# Nanobody mutations against ribosomal protein uL29

The target was large ribosomal subunit protein uL29 from a Desulfobacteraceae bacterium.

Target sequence: MKPSEVRNLSLQEMEQKRGELREELFNLHFQHGAGQLENTARLKQLKRDVARVETILGETRLSKQQKSETE

Starting nanobody, numbered sequentially along the chain: QVQLVESGGGSVQAGGSLRLSCAASGSTLSDYAVGWFRQAPGKEREGVAALLASDGFTYYANSVKGRFTVSLDNAKNTVYLQMNSLKPEDTALYYCAADRTLFDPSVPTGFEFYWGQGTQVTVSA

Predicted starting complex, target first:
Amino acid sequence: MKPSEVRNLSLQEMEQKRGELREELFNLHFQHGAGQLENTARLKQLKRDVARVETILGETRLSKQQKSETE
Amino acid sequence: QVQLVESGGGSVQAGGSLRLSCAASGSTLSDYAVGWFRQAPGKEREGVAALLASDGFTYYANSVKGRFTVSLDNAKNTVYLQMNSLKPEDTALYYCAADRTLFDPSVPTGFEFYWGQGTQVTVSA
Repeated sequence: MKPSEVRNLSLQEMEQKRGELREELFNLHFQHGAGQLENTARLKQLKRDVARVETILGETRLSKQQKSETE
Repeated sequence: QVQLVESGGGSVQAGGSLRLSCAASGSTLSDYAVGWFRQAPGKEREGVAALLASDGFTYYANSVKGRFTVSLDNAKNTVYLQMNSLKPEDTALYYCAADRTLFDPSVPTGFEFYWGQGTQVTVSA
């Protein structure tokens, strides 16, 4: 999922997307077991997508906090 | 960091029930994604059931859905696997495993499981 796609979401939609990606990552993590991890490109992509959404969500929250303080 | 000890394995006839326990020390399991894995002789290890307490997620392999239930007792720092309607194909060495790196972006490949010693489950026809 591209950063621009995440930034177009509302805060509520970002939080929902975060939860969906975290659940998918959790399911795949245990579905394949330890011996299959190195061959799961989807697993790597999910870890990156979760990190991206969490980063942008944090940036969005900070931006709203700073705007509120300067207004 | 975390040490895991499985117990509750044994022999049972098909249709029977067992409850496995995974007691943890060194860290609280509520900080971990915790799961049960099994391995029969000559077969690859497979995931059976898992729990992520922080998000409220559970996972079950299709072969055990409706028969197995995973749960966590925070006060005892212990994860359980309730196994009902057991079948001979459930015969395996069952391992408890915990991982805290699932959402850590600094670990982009693979996972770092802490493993128990395993407990044997044998289901007779």

All structures and outcomes here were computed predictions, and no affinity was measured.

## Step 1: L to P at position 52, D to E at position 99, F to Y at position 103

This variant, modelled with the target, seemed a much weaker binder than the starting design, which served as the first reference. Binder L52 had rested on target F26, D99 on target H29, and F103 on target R22 and L25. The variant could not be placed reliably, so contacts could not explain the loss.

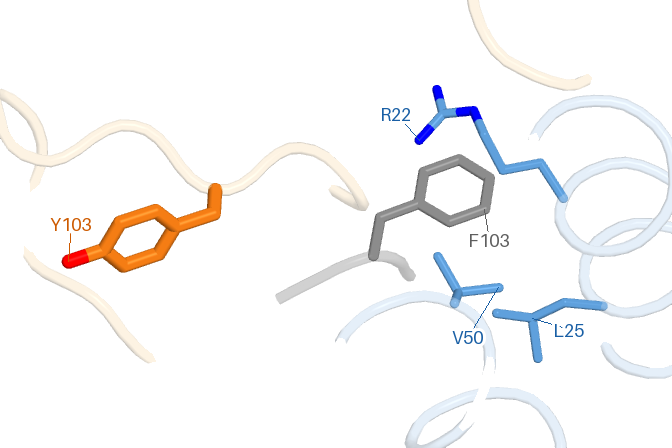
F to Y at position 103, overlaid on the reference pose, with the old side chain gray, the new one orange and target R22, L25 and V50 blue. Dashes in these pictures mark polar contacts in a single prediction; only those that persist from model to model count as bonds in the text.

## Step 2: T to Y at position 109

Upon this CDR3 mutation, the complex was predicted to form about as readily, and the reference stood. Threonine had packed against target K44, whereas tyrosine lay against target T40, apparently an even trade.

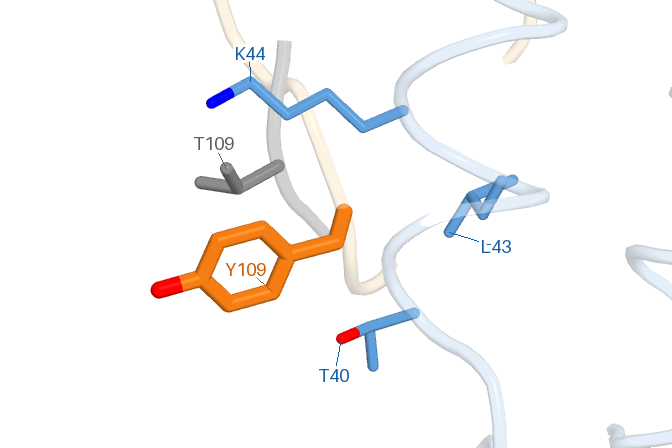
T to Y at position 109, with target T40, L43 and K44.

## Step 3: D to N at position 31, L to I at position 102

Placed in the reference, this pair left predicted binding about where it was and was not kept. Position 31 in CDR1 made no lasting contact in either form, while isoleucine covered target L25, F26 and H29 as its isomer leucine had. Binder F111 exchanged target L43 for G33, and binder A33 lost target F26.

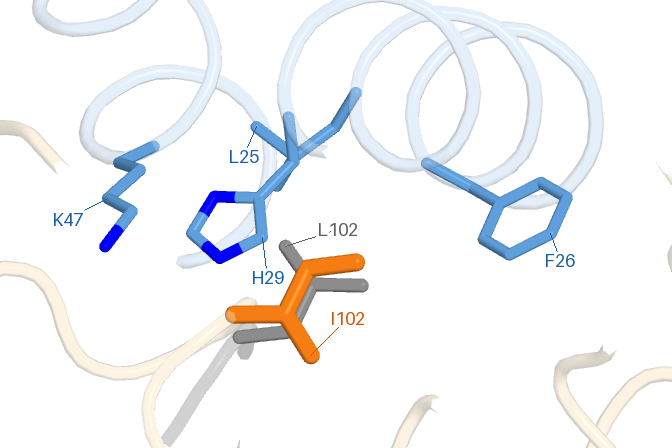
L to I at position 102, with target L25, F26, H29 and K47.

## Step 4: L to I at position 102, P to V at position 108

These mutations were likely a wash and were set aside. Isoleucine again preserved leucine's contacts, and valine packed against target K44, which proline had only grazed. Framework R45 gained a hydrogen bond to the backbone of target G33, while binder A33 lost target F26.

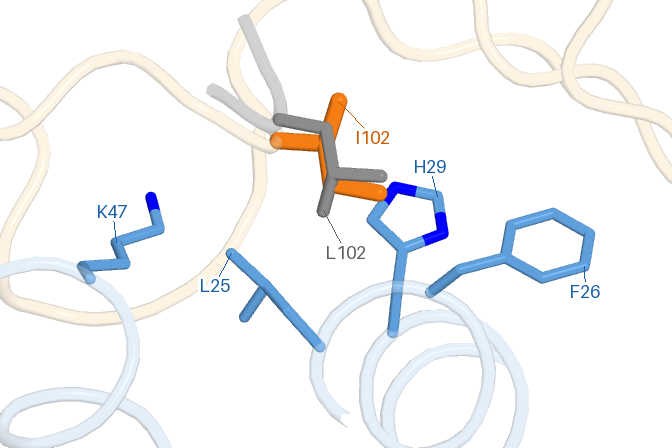
L to I at position 102, beside target L25, F26, H29 and K47.

## Step 5: T to H at position 109

The histidine form was predicted to grip the target about as tightly and was not adopted. Like threonine, it leaned on target K44 without a hydrogen bond. Binder A33 and F113 lost contact with target F30 at little apparent cost.

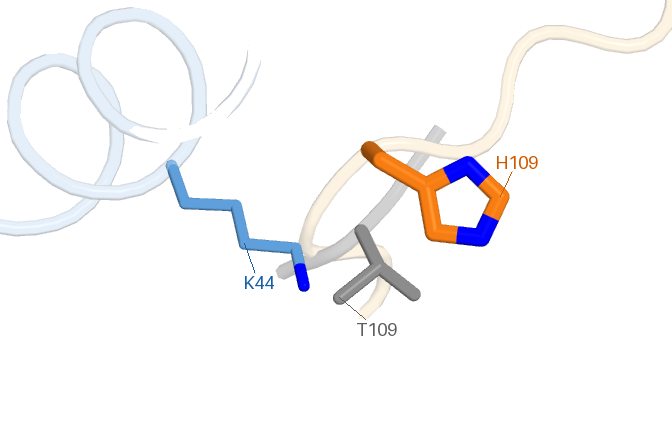
T to H at position 109, with target K44.

## Step 6: G to R at position 35, S to N at position 54, D to E at position 99

The modelled variant seemed a much weaker binder and was dropped. Binder G35 and S54 had only brushed target F30 and R22, respectively, while D99 lay against target H29. No dependable pose emerged. Arginine may have crowded the space glycine left open, but the glutamate shared with step 1 was also a suspect.

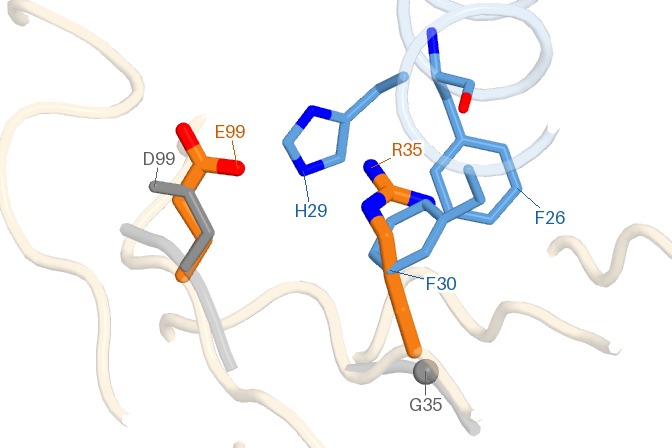
G to R at position 35 and D to E at position 99, overlaid on the reference pose, with target F26, H29 and F30.

## Step 7: L to I at position 102, P to E at position 105, F to W at position 113

Upon these mutations, the complex was predicted to form more readily, and the variant became the reference. I102 kept leucine's partners. Proline had scarcely reached target A51, whereas E105 packed against it and target K47, bringing an acid near a lysine. W113 retained target H29, exchanged target F30 for G33, and hydrogen-bonded to target H32, which a phenylalanine side chain cannot do.

The backbone of binder D104 also bonded to target K47, and P108 gained packing and a backbone-to-backbone hydrogen bond with target K44. Binder A33 lost target F26 and F30. The earlier neutral results with I102 pointed toward positions 105 and 113, though neither was isolated.

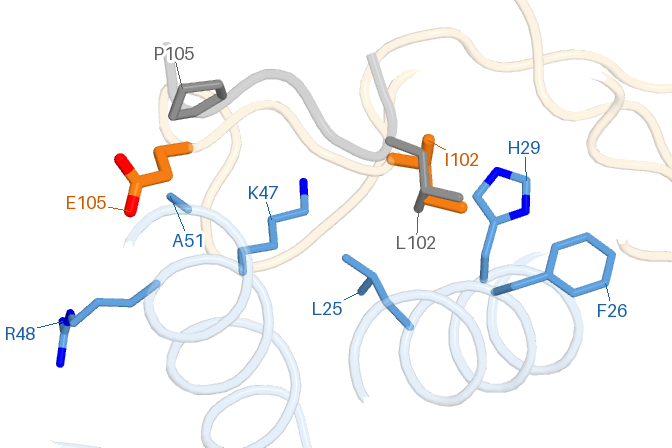
L to I at position 102 and P to E at position 105, with target L25, F26, H29, K47, R48 and A51.

## Step 8: A to Y at position 33, Y to K at position 59, F to W at position 103

In the new reference, these mutations shifted predicted binding unfavorably and were discarded. Y33 reached target F26 and H29, where alanine had made little contact, and K59 kept tyrosine's contacts with target F26 and F30. W103, however, left target R22 and L25 for K44, K47, R48 and A51.

Binder S54 gained a hydrogen bond to target R22, and D99 and R100 gained polar contacts with target K47. Yet T101 lost its bond to that lysine, I102 lost target L25, and F37 lost target F30. The added polar contacts may not have repaid the disturbed hydrophobic packing.

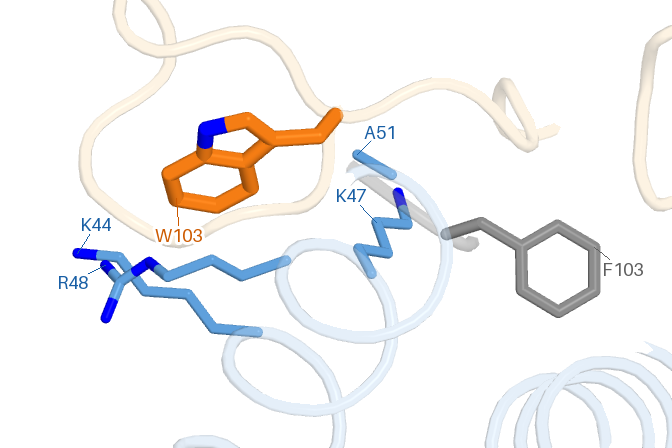
F to W at position 103, with the earlier binder overlaid on the new pose beside target K44, K47, R48 and A51.

## Step 9: E to Y at position 105, F to L at position 111

This pair was likely a setback and was not kept. Y105 held target A51 but lost K47. F111 had spanned target H29, H32, L43 and K47, of which the smaller leucine reached only H32. Backbone hydrogen bonds from binder P108 to target K44 and from G110 to target K47 also vanished, suggesting that one or both mutations loosened CDR3.

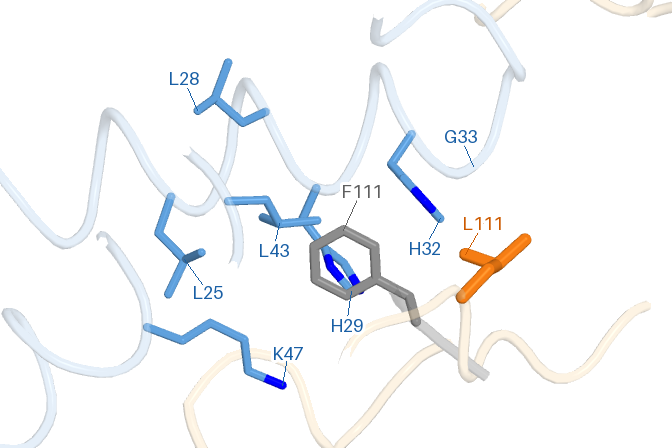
F to L at position 111, with target residues including H29, H32, L43 and K47.

## Step 10: P to V at position 108

The valine form was predicted to grip less tightly, so proline stayed. Valine still touched target K44 but lost the backbone hydrogen bond to it, and binder T109 slipped off the same lysine. Proline's rigid ring may have positioned the loop for that bond. This would fit the neutral result in step 4, when the reference had no such bond to lose.

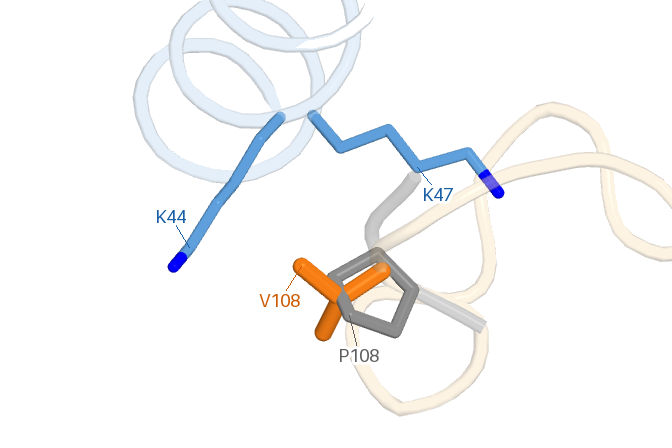
P to V at position 108, with target K44 and K47.

## Step 11: T to Y at position 109

Modelled in the complex, this variant seemed a stronger binder and became the reference. Threonine had only packed against target K44. Tyrosine kept that contact, added a hydrogen bond to it and reached target T40. In step 2 the same mutation had merely swapped partners, so the step 7 mutations had probably seated the loop where tyrosine could engage both.

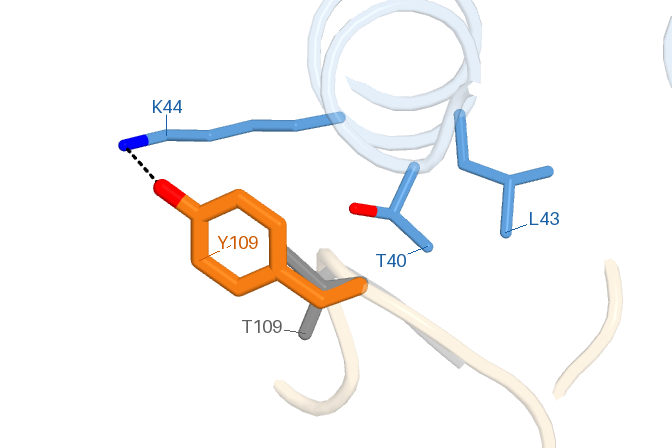
T to Y at position 109, beside target T40, L43 and K44.

## Step 12: Y to L at position 59, W to T at position 113

Upon these mutations, the modelled complex formed far less readily, and the reference stood. L59 retained target F26 and F30 and added N27, but T113 lost all of tryptophan's contacts with target H29, H32 and G33. Binder P108 and Y109 lost their hydrogen bonds to target K44, although binder A33 regained target F26. Removing the large indole seemed the likelier cause, but it was not tested alone.

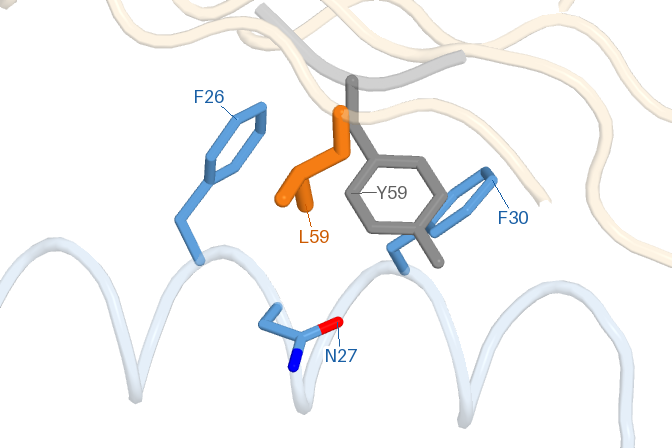
Y to L at position 59, with target F26, N27 and F30.

## Step 13: T to D at position 101

Placed in the reference, this mutation shifted predicted binding sharply for the worse and was rejected. The backbone of T101 had hydrogen-bonded to target K47, whereas aspartate hardly touched that lysine despite its complementary charge. Binder P108, G110 and W113 also lost their hydrogen bonds, though W113 gained contact with target F30. Threonine may therefore have supported the shape of CDR3.

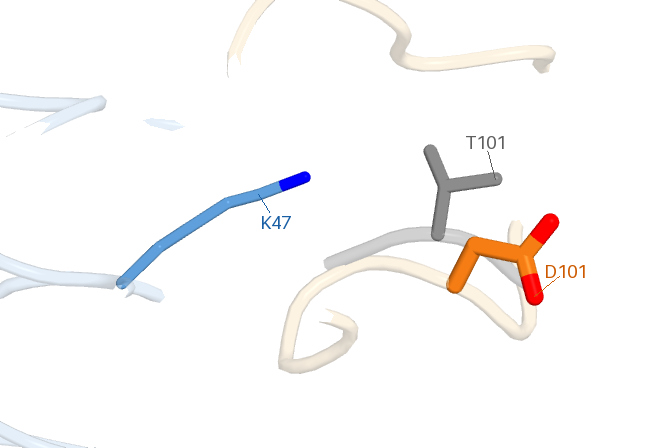
T to D at position 101, with target K47.

## Step 14: F to V at position 57, E to Q at position 105, Y to M at position 109

This combination was likely a large setback and was dropped. F57 in CDR2 had covered target R22, E23 and F26, and the shorter valine held none of them. Q105 touched target K47, where this reference's glutamate had touched target A51. M109 kept packing against target T40 and K44 but lacked tyrosine's hydrogen bond.

Elsewhere, binder E44 bonded to target Q36, F103 reached target V50, and Y59 exchanged target F30 for E23. The loss of either aromatic side chain could have contributed to the decline.

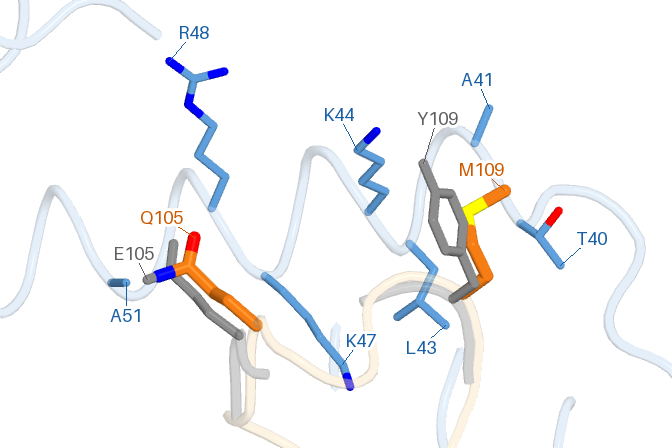
Y to M at position 109 and E to Q at position 105, with target residues including T40, K44, K47 and A51.

## Step 15: D to A at position 99

The alanine form was predicted to grip far less tightly, so aspartate stayed. In the reference, D99 both packed against and hydrogen-bonded to target H29. Alanine has no polar group on its side chain, and the variant found no reliable pose. With steps 1 and 6, this suggested a need for both aspartate's carboxylate and its short reach, although glutamate was never tried alone.

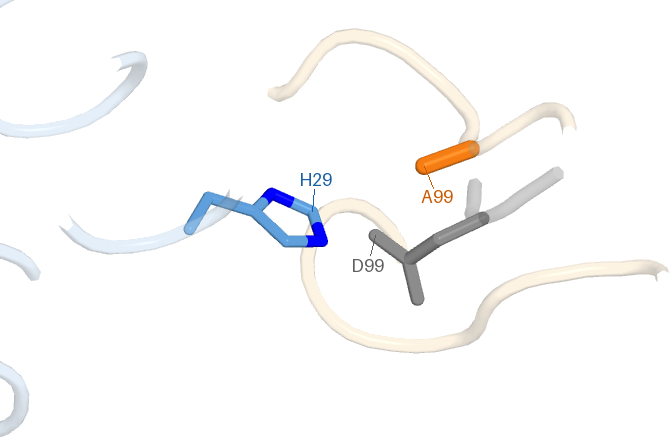
D to A at position 99, with target H29.

## Step 16: Y to A at position 59, E to I at position 105

This variant, modelled with the target, seemed a stronger binder and became the reference. Alanine still touched target F26 and F30, so tyrosine's ring appeared dispensable. I105 packed against target K47 in place of A51, plausibly along the lysine's hydrocarbon stem. Binder W115 lost target G33. These modest contact changes did not clearly explain the gain or assign it to either mutation.

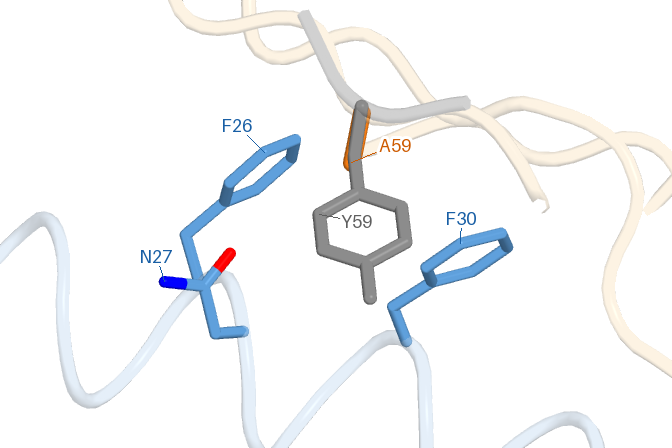
Y to A at position 59, with target F26, N27 and F30.

## Step 17: L to I at position 51, F to H at position 57, F to L at position 111

Upon these mutations, the complex was predicted to form far less readily, and they were not kept. Binder position 51 only skimmed target F26 in either form. H57 retained target E23 and F26 but lost R22, while L111 retained target H29 and H32 but lost L25, L43 and K47. The reduced coverage echoed step 9, though neither step isolated position 111.

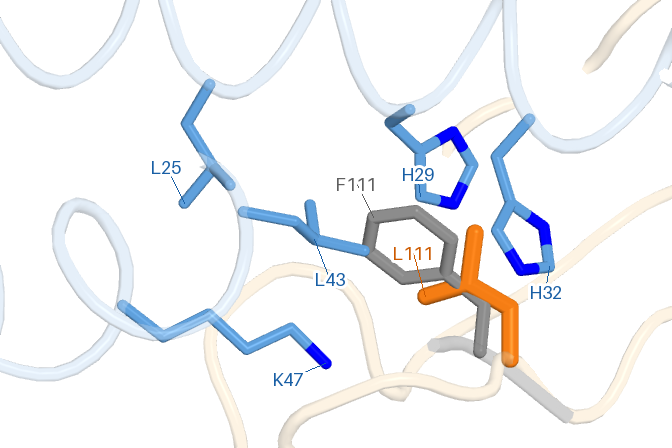
F to L at position 111, with target L25, H29, H32, L43 and K47.

## The final design and what the predictions favored

The best design came from step 16 and was predicted to bind far better than the start, with a confidently modelled interface. It carried Y to A at position 59, L to I at position 102, P to I at position 105, T to Y at position 109 and F to W at position 113.

Final sequence: QVQLVESGGGSVQAGGSLRLSCAASGSTLSDYAVGWFRQAPGKEREGVAALLASDGFTAYANSVKGRFTVSLDNAKNTVYLQMNSLKPEDTALYYCAADRTIFDISVPYGFEWYWGQGTQVTVSA

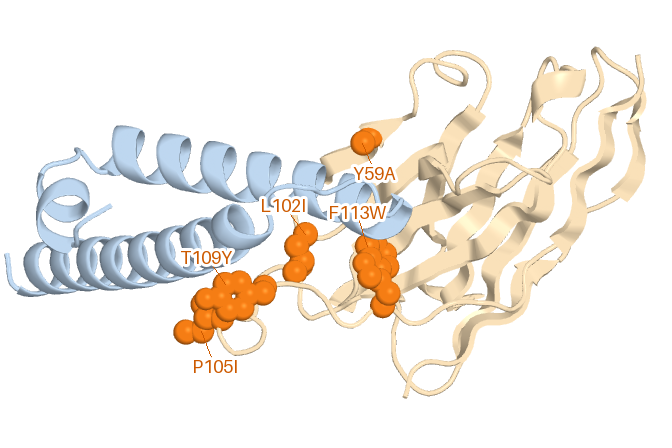
The final complex, with the target pale blue, the binder pale orange and side chains that differ from the start as orange spheres.

The predictions favored hydrophobic cover over the target's helical L25, F26 and F30, supplied by binder F37, A50, L52, F57, A59, I102 and F103, with D55 forming a salt bridge to target R22 at the edge. Alanine sufficed at position 59, and either leucine or isoleucine suited position 102. Around target H29 and H32, they favored aspartate at binder position 99 and large aromatics at 111 and 113, though the evidence for those rings came from combined mutations.

At target K44 and K47, the models favored backbone hydrogen bonds and uncharged packing. The backbones of binder T101, D104, V107 and G110 bonded to target K47, with I105 alongside, while P108 and Y109 held target K44. That proline and tyrosine showed their value only after other CDR3 mutations were in place.

The predictions argued against removing the binder's D99 side chain, putting aspartate at position 101, or exchanging P108 for valine once its backbone was bonded. Less certainly, they disfavored smaller side chains at positions 57, 111 and 113 and larger ones at 99 and 103.